# Varying an antibody Fv against a PAS domain-containing protein

The target is a PAS domain-containing protein from Rhodospirillales, possibly a single domain of it. All structures and binding effects here are computed, not measured.

Target sequence: MATYGTIHDIDNHLTGLRARRVWEYWRGQAGSAPTPSWDNFKLIDVYQDAPIMLVLDVLSRPGVTDFRYRFVGTTIVQNRWKLEVPDHTGLTFYEVSHQYDFQEVKESYDRCVSAGHPILLQRNFETYDASGTHERLILPLLEASGDVDKLIVVVERLKERKTSRPADPTLF

Starting Fv: VH: EVKLEESGGGLVQPGGSMKLSCVASRFTFNFAQMNWVRQSPEKGLEWVAQINHIVYDLATHYAESVKGRFTISRDDSKSSVYLQMNNLRAEDTGIYYCTGDLFENWGQGTLVTVSA VL: DIVMTQAAPSVPVTPGESVSISCRSSKSLTYGNLSAGLYWFLQRPGQSPQLLIYRSSNRESGVPDRFSGSGSGTAFTLRISRVEAEDVGVYYCMQRGEYPLTFGAGTKLELK

This is the structural model for those sequences.
Amino acid sequence: MATYGTIHDIDNHLTGLRARRVWEYWRGQAGSAPTPSWDNFKLIDVYQDAPIMLVLDVLSRPGVTDFRYRFVGTTIVQNRWKLEVPDHTGLTFYEVSHQYDFQEVKESYDRCVSAGHPILLQRNFETYDASGTHERLILPLLEASGDVDKLIVVVERLKERKTSRPADPTLF
Amino acid sequence: EVKLEESGGGLVQPGGSMKLSCVASRFTFNFAQMNWVRQSPEKGLEWVAQINHIVYDLATHYAESVKGRFTISRDDSKSSVYLQMNNLRAEDTGIYYCTGDLFENWGQGTLVTVSA
Amino acid sequence: DIVMTQAAPSVPVTPGESVSISCRSSKSLTYGNLSAGLYWFLQRPGQSPQLLIYRSSNRESGVPDRFSGSGSGTAFTLRISRVEAEDVGVYYCMQRGEYPLTFGAGTKLELK
């Protein structure tokens, strides 16, 4: 498990091609600023990558930060969440069952909000016939006050087969 | 501060047509489904139509009472949503609001009156 | 279509009292483990509707903590503790469980 919190470290360690396109777009929309405002980030500009993206509202409450899903990419709905609700808009982070990664993801979202800079969570894995990487790229967007208003999250899984077997794209 | 501003309402004859516009400012338009909701004394609040973003192929949904007569559309470059209303009827009279996907922001409404 | 019923068309109240407003749906708004579909709005005189509660019990930002929502399945309640004069208006419930989205007829909160 690795966490990267600087532009330089994220640039060097990000491996997913779809996440890299969104990363480069996010950086480009900042102009001379370190972090873009939410006015400058448009889903239509990254629509080919939207299926693996989330957009979260940051909910500020005394002593507690929570998050609210504004947009959930179709690949995430179909492959990861499998929730029975017909519309995922407005679910809070605490309402979504994601028990294995909950604490780590929450900490990373909180850190992204408090620090105002991007976070990359990266977990490598090894199995009998494959190796791979799970990446969660967390990108802040600012409101006019300079506070983080939204998070853009890109969730990408990369899998490579070991050399003794042909690749099988259905294993994840 | 978020603003949604509806326009285009007015007096129209039965069978006529009208196009409503809603312009968003400081709103997260790029991330939102958009809705039209109308209000009349007889029916209260009534959801009319919804349009999704282009990422969901601009999927649309309509109240049964307006299907085939009303068309919702959006132009993200102008932060705008539209409601084309054709073959208007007296029961379409009301204040028309645009609102976001959590219904957390509402415009001030535009009055549509369908009267002979 | 899911019918939303607010049985009381009006509720008289004295400032400082607590009140509850009921809403029932003709079909369950619980989906698996989630209560997904119920929203509460206040429309004050001469104003647009204002979101109070989303998804049954979540209070929208900027809404005072004297407002709370509860319920699941087909029965839902908006509670207002220590009612203030500014709480006067019409309260609507709305379901977002299936299309078409539908509202209740409203409950008017009136000062005695």

HC and LC mark the binder's heavy and light chains, each numbered sequentially rather than by an antibody convention.

The starting design covers two kinds of surface. HC Phe31 and the second HC loop rest on a largely hydrophobic patch that includes target Phe41, Leu43, Val55 and Phe71. Beside it lies a charged region, where HC Asp101 and HC Glu104 pair with target Arg70, LC Glu60 with target Arg68, LC Arg96 with target Asp87, and LC Arg55 with target Glu95. Each step mutates the best design so far and is compared with it.

## 1. Tyrosine in place of HC Leu102

With this tyrosine, interaction with the target is predicted to be strongly disfavoured. The leucine, in the third HC loop, lies against target Arg68, Thr89 and Gly90. The variant cannot be placed reliably, so crowding by the larger ring is only a guess. Leucine stays.

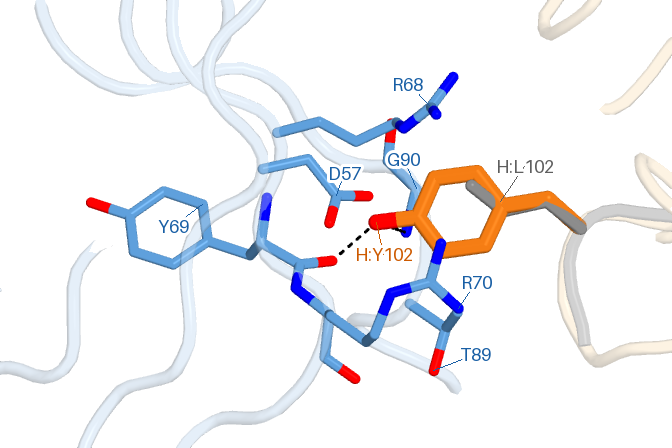
Tyrosine (orange) in place of HC Leu102 (gray), with target residues including Arg68, Thr89 and Gly90 in blue. Throughout, dashed lines are the polar contacts of just the one model drawn; the text follows the consensus of the predictions, so the two can differ.

## 2. Glutamine in place of HC Asp101, aspartate in place of HC Leu102

Consider these neighbouring mutations together: predicted affinity falls. Glutamine trades the salt bridge to target Arg70 for a hydrogen bond to its backbone, while the new aspartate only grazes target Arg68 and Gly90. Moving the charge along by one residue appears to sacrifice both pairing and packing, though the two effects cannot be separated. Neither mutation is kept.

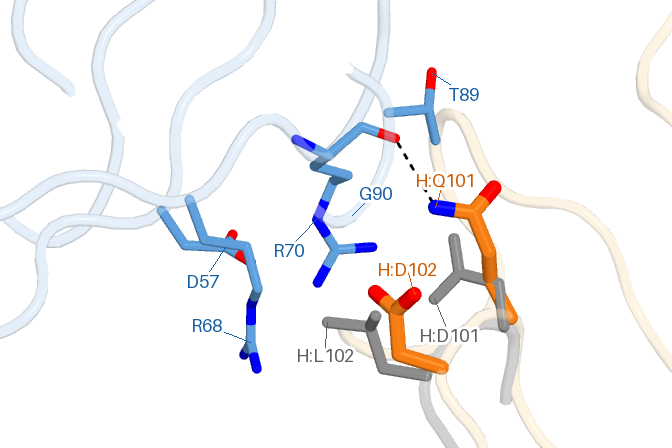
Glutamine and aspartate in place of HC Asp101 and Leu102, near target Arg68, Arg70 and Gly90.

## 3. Asparagine in place of HC Leu102

The binder bearing this asparagine is expected to hold the target less well than the starting design. Of leucine's three partners, only target Thr89 remains. Asparagine is similar in size but polar, so the site may prefer a hydrocarbon surface. Leucine is retained.

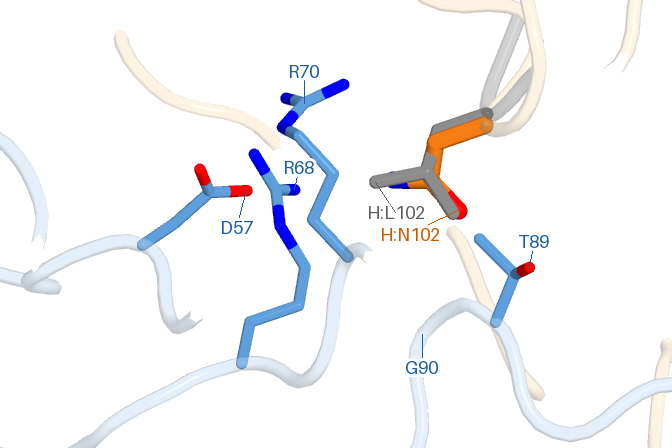
Asparagine in place of HC Leu102, with target Arg68, Thr89 and Gly90.

## 4. Serine in place of LC Asn58, tyrosine in place of LC Glu60

If the second LC loop takes on both mutations, its modelled engagement with the target is severely impaired. Beforehand, the asparagine only brushes target Thr92 and Glu95, whereas the glutamate pairs with target Arg68. Losing that salt bridge is a plausible cause, but the variant has no trustworthy structure and neither mutation is tested alone. Both are dropped.

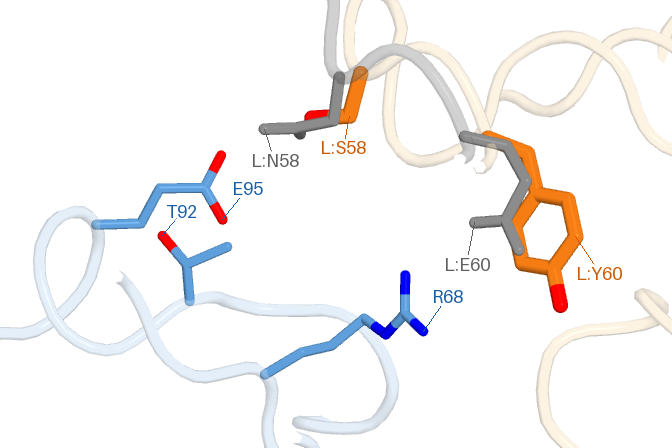
Serine and tyrosine in place of LC Asn58 and Glu60, with target Arg68, Thr92 and Glu95.

## 5. Tryptophan in place of HC Phe31

With tryptophan in the first HC loop, interaction is predicted to be favoured. Phenylalanine touches target Phe41, Leu43, Val55 and Ile152. Tryptophan keeps the first three, adds target Trp38, Lys42, Val46 and Phe71, and hydrogen-bonds to the backbone of target Phe41. The broader indole probably fills the patch better, and its NH supplies a donor that phenylalanine lacks. This becomes the best design so far.

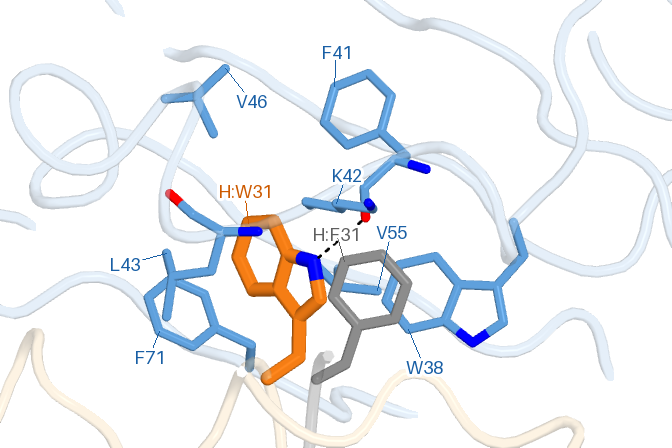
Tryptophan in place of HC Phe31, among target Trp38, Phe41, Leu43 and Phe71.

## 6. Methionine in place of HC Glu104

Consider this methionine in the third HC loop: computed affinity is about unchanged. The salt bridge to target Arg70 gives way to packing against target Arg68 and Arg70. Arginine has a hydrocarbon stem, so a flexible nonpolar neighbour may compensate for the lost charge. With no clear gain, glutamate stays.

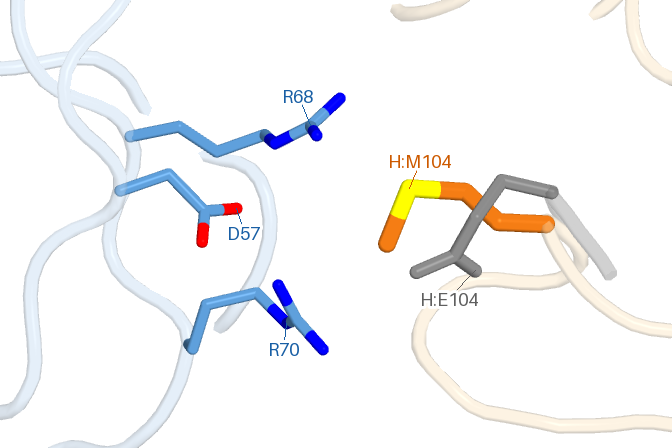
Methionine in place of HC Glu104, beside target Asp57, Arg68 and Arg70.

## 7. Tyrosine in place of LC Arg55

The binder bearing this tyrosine in its second LC loop is predicted to bind less well than the best design so far. The ring still rests on target Gly90 and Leu91 but cannot form arginine's salt bridge with target Glu95. LC Arg96 also loses its pairing with target Asp87. Positive charge may suit this acidic neighbourhood, and arginine is retained.

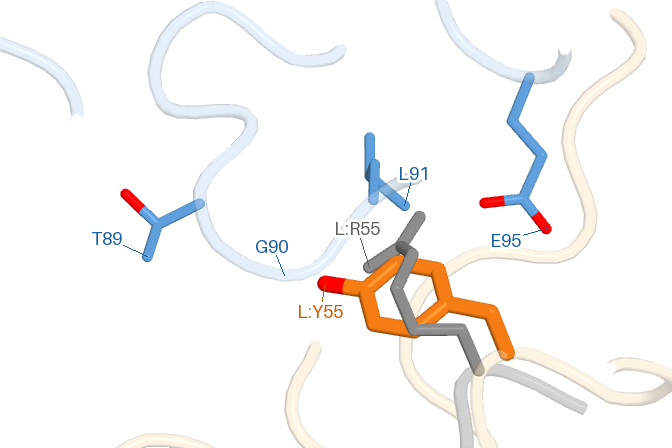
Tyrosine in place of LC Arg55, with target Gly90, Leu91 and Glu95.

## 8. Proline in place of HC Arg26

If the first HC loop takes on this proline, engagement is expected to be roughly preserved. Although the arginine pairs with target Asp39 in the starting design, it now only skims that residue and target Ala144. Proline sits against the same aspartate, suggesting that charge matters little here. The mutation is not carried forward.

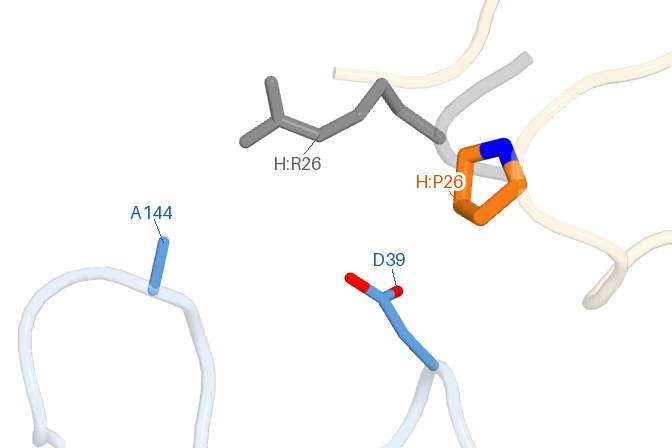
Proline in place of HC Arg26, near target Asp39 and Ala144.

## 9. Tyrosines in place of HC Thr28 and LC Arg55

With both tyrosines, interaction is predicted to be disfavoured. HC Tyr28 gives up threonine's hydrogen bond to target Trp38 but reaches target Arg70 and bonds to target Lys150. LC Tyr55 bonds to the backbone of target Thr89 and again lacks the salt bridge. Since the LC mutation is unfavourable alone, the HC tyrosine cannot be blamed from this result. Neither is kept.

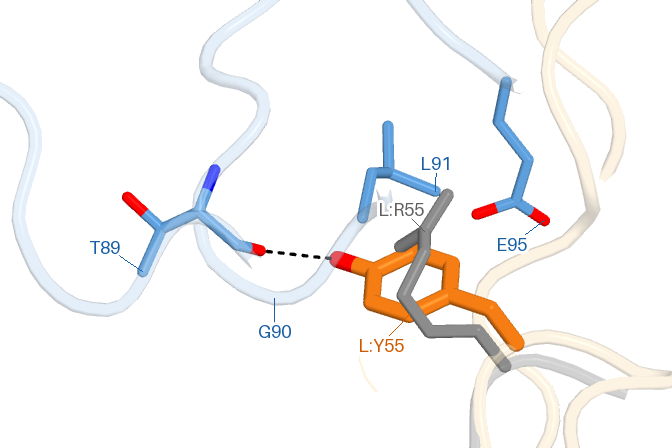
Tyrosine in place of LC Arg55, with target Thr89, Gly90, Leu91 and Glu95.

## 10. Histidine in place of HC Trp31

Consider histidine here: relative to the best design so far, computed affinity is lowered. Of tryptophan's many partners, only target Trp38 remains, and the backbone hydrogen bond disappears. A smaller, more polar ring seems unable to cover the hydrophobic patch. Tryptophan stays.

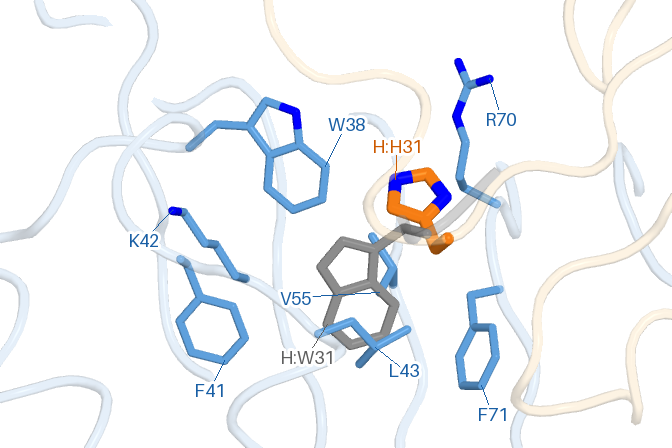
Histidine in place of HC Trp31, with target Trp38, Phe41, Leu43 and Phe71.

## 11. Phenylalanine in place of HC Asp101

The binder bearing this phenylalanine is predicted to grip the target far less well. The ring lies against target Thr89 and Gly90, but the salt bridge to target Arg70 is gone, and neighbouring HC Leu102 loses packing. Together with step 2, this suggests a preference for a short acidic side chain. Aspartate is retained.

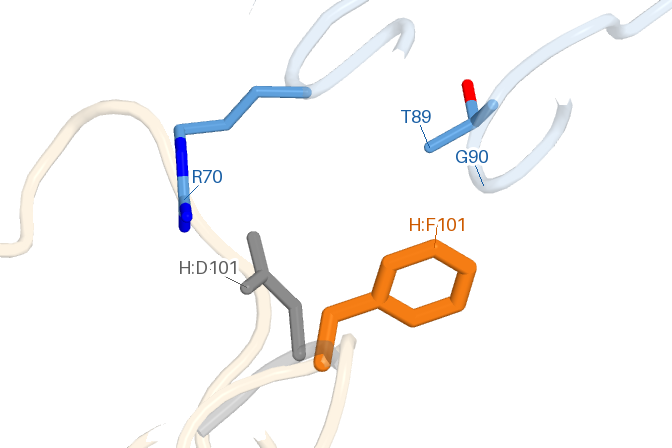
Phenylalanine in place of HC Asp101, beside target Arg70, Thr89 and Gly90.

## 12. Asparagine in place of HC Thr28, tyrosine in place of LC Gly97

If the binder takes on this pair, engagement is expected to be enhanced. Where threonine bonds to target Trp38, asparagine bonds to the backbones of both target Trp38 and Phe41, a role suited to an amide that can donate and accept. The tyrosine, in the third LC loop, hardly meets target Pro86, much like the glycine. Elsewhere, HC Asn30 gains a bond to the backbone of target Ile44, while LC Arg55 loses its salt bridge. Credit cannot be assigned to either mutation, and both are carried forward.

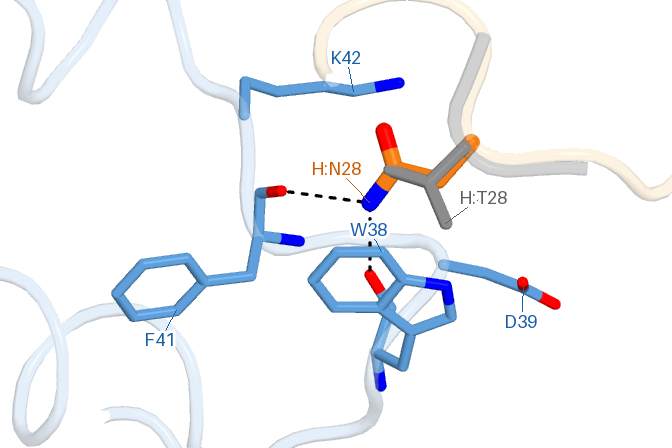
Asparagine in place of HC Thr28, with target Trp38 and Phe41.

## 13. Isoleucine in place of HC Trp31, valine in place of LC Ser35

With these two branched residues, interaction is predicted to be strongly disfavoured. Isoleucine keeps some hydrophobic contacts but loses others, including target Phe41 and Phe71, along with the backbone bond. In the first LC loop, valine forfeits serine's hydrogen bonds to target Glu95. Either loss could matter, and both mutations are dropped.

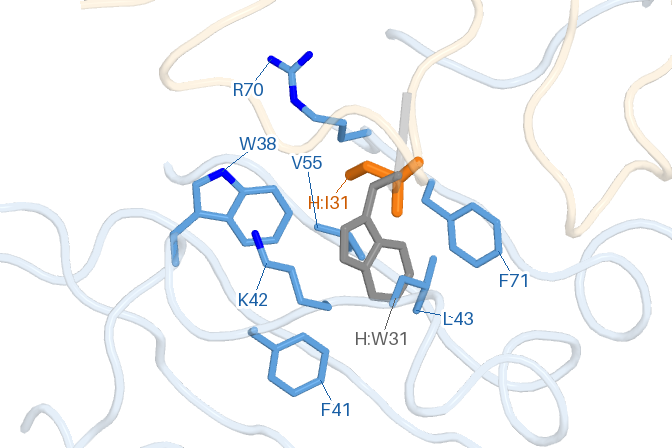
Isoleucine in place of HC Trp31, among target Trp38, Leu43, Val55 and Arg70.

## 14. Lysine in place of HC Leu102

Consider lysine at this position: computed affinity drops sharply. Leucine rests on target Arg68 and Thr89, while the variant yields no dependable binding geometry. Repulsion from the nearby target arginines is possible, but there are no contacts to confirm it. Leucine stays.

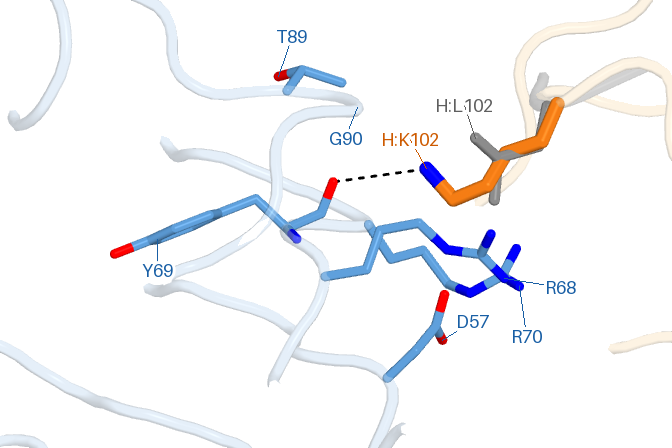
Lysine in place of HC Leu102, near target Arg68, Arg70 and Thr89.

## 15. Methionine in place of HC Trp31

The binder bearing this methionine is expected to bind far less well than the best design so far. Methionine reaches much of the same patch but misses target Lys42 and Val46, as well as the bond to the backbone of target Phe41. Hydrophobicity alone appears insufficient without the indole's rigid breadth and donor. Tryptophan is retained.

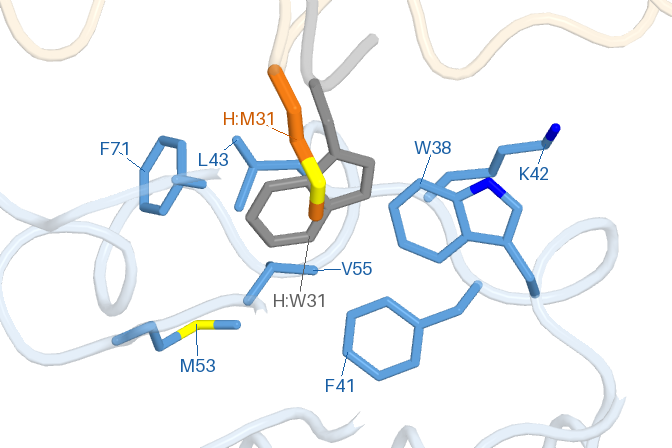
Methionine in place of HC Trp31, with target Phe41, Leu43, Val55 and Phe71.

## 16. Asparagine in place of HC His53

If the second HC loop takes on this asparagine, modelled engagement is enhanced. Histidine touches target Leu43 and Phe71. Asparagine keeps only the former, while HC Tyr56 gains contact with the latter. The smaller side chain may leave room for those two aromatic rings to meet. The mutation is kept.

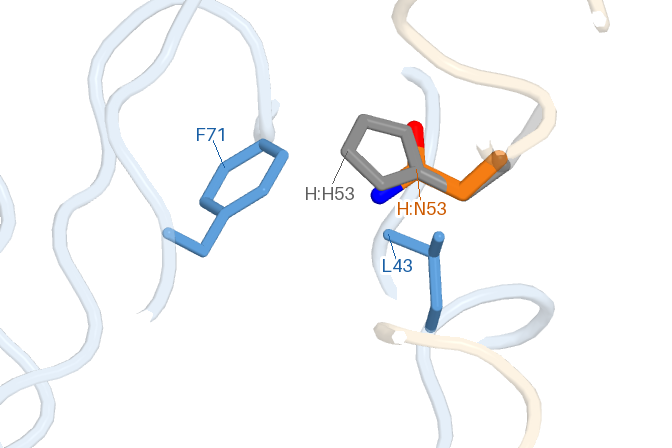
Asparagine in place of HC His53, beside target Leu43 and Phe71.

## The resulting design

The best design overall has asparagine in place of HC Thr28, tryptophan in place of HC Phe31, asparagine in place of HC His53 and tyrosine in place of LC Gly97. It is predicted to bind far better than the starting design, and its interface is modelled with confidence.

Final Fv: VH: EVKLEESGGGLVQPGGSMKLSCVASRFNFNWAQMNWVRQSPEKGLEWVAQINNIVYDLATHYAESVKGRFTISRDDSKSSVYLQMNNLRAEDTGIYYCTGDLFENWGQGTLVTVSA VL: DIVMTQAAPSVPVTPGESVSISCRSSKSLTYGNLSAGLYWFLQRPGQSPQLLIYRSSNRESGVPDRFSGSGSGTAFTLRISRVEAEDVGVYYCMQRYEYPLTFGAGTKLELK

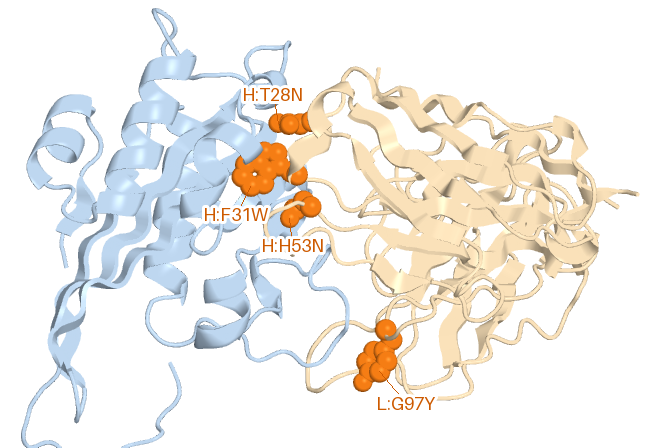
The final complex, with the target pale blue, the binder pale orange and side chains that differ from the start as orange spheres.

## What this target wants from a binder

On the hydrophobic patch, the predictions favour tryptophan at HC 31, which combines broad packing with a backbone hydrogen bond. Phenylalanine, histidine and methionine all fall short. Around it, the favoured design uses HC Asn28 and Asn30 to bond to the target backbone, and a compact HC Asn53 alongside HC Ile54, Val55 and Tyr56, which provide packing. HC Asn28 is supported only in combination with LC Tyr97, which touches target Val85 in the final model.

In the charged region, the predictions favour aspartate at HC 101 facing target Arg70, a medium-sized nonpolar leucine at HC 102, and arginine over tyrosine at LC 55, even though its salt bridge does not persist. Evidence for keeping the acidic LC Glu60 and the small, polar LC Ser35 comes only from paired mutations. Not every charge appears essential, since HC 26 tolerates proline and HC 104 methionine.

The predictions argue against shrinking HC Trp31, putting a hydrophobic ring at HC 101, or placing an aromatic, polar or charged side chain at HC 102.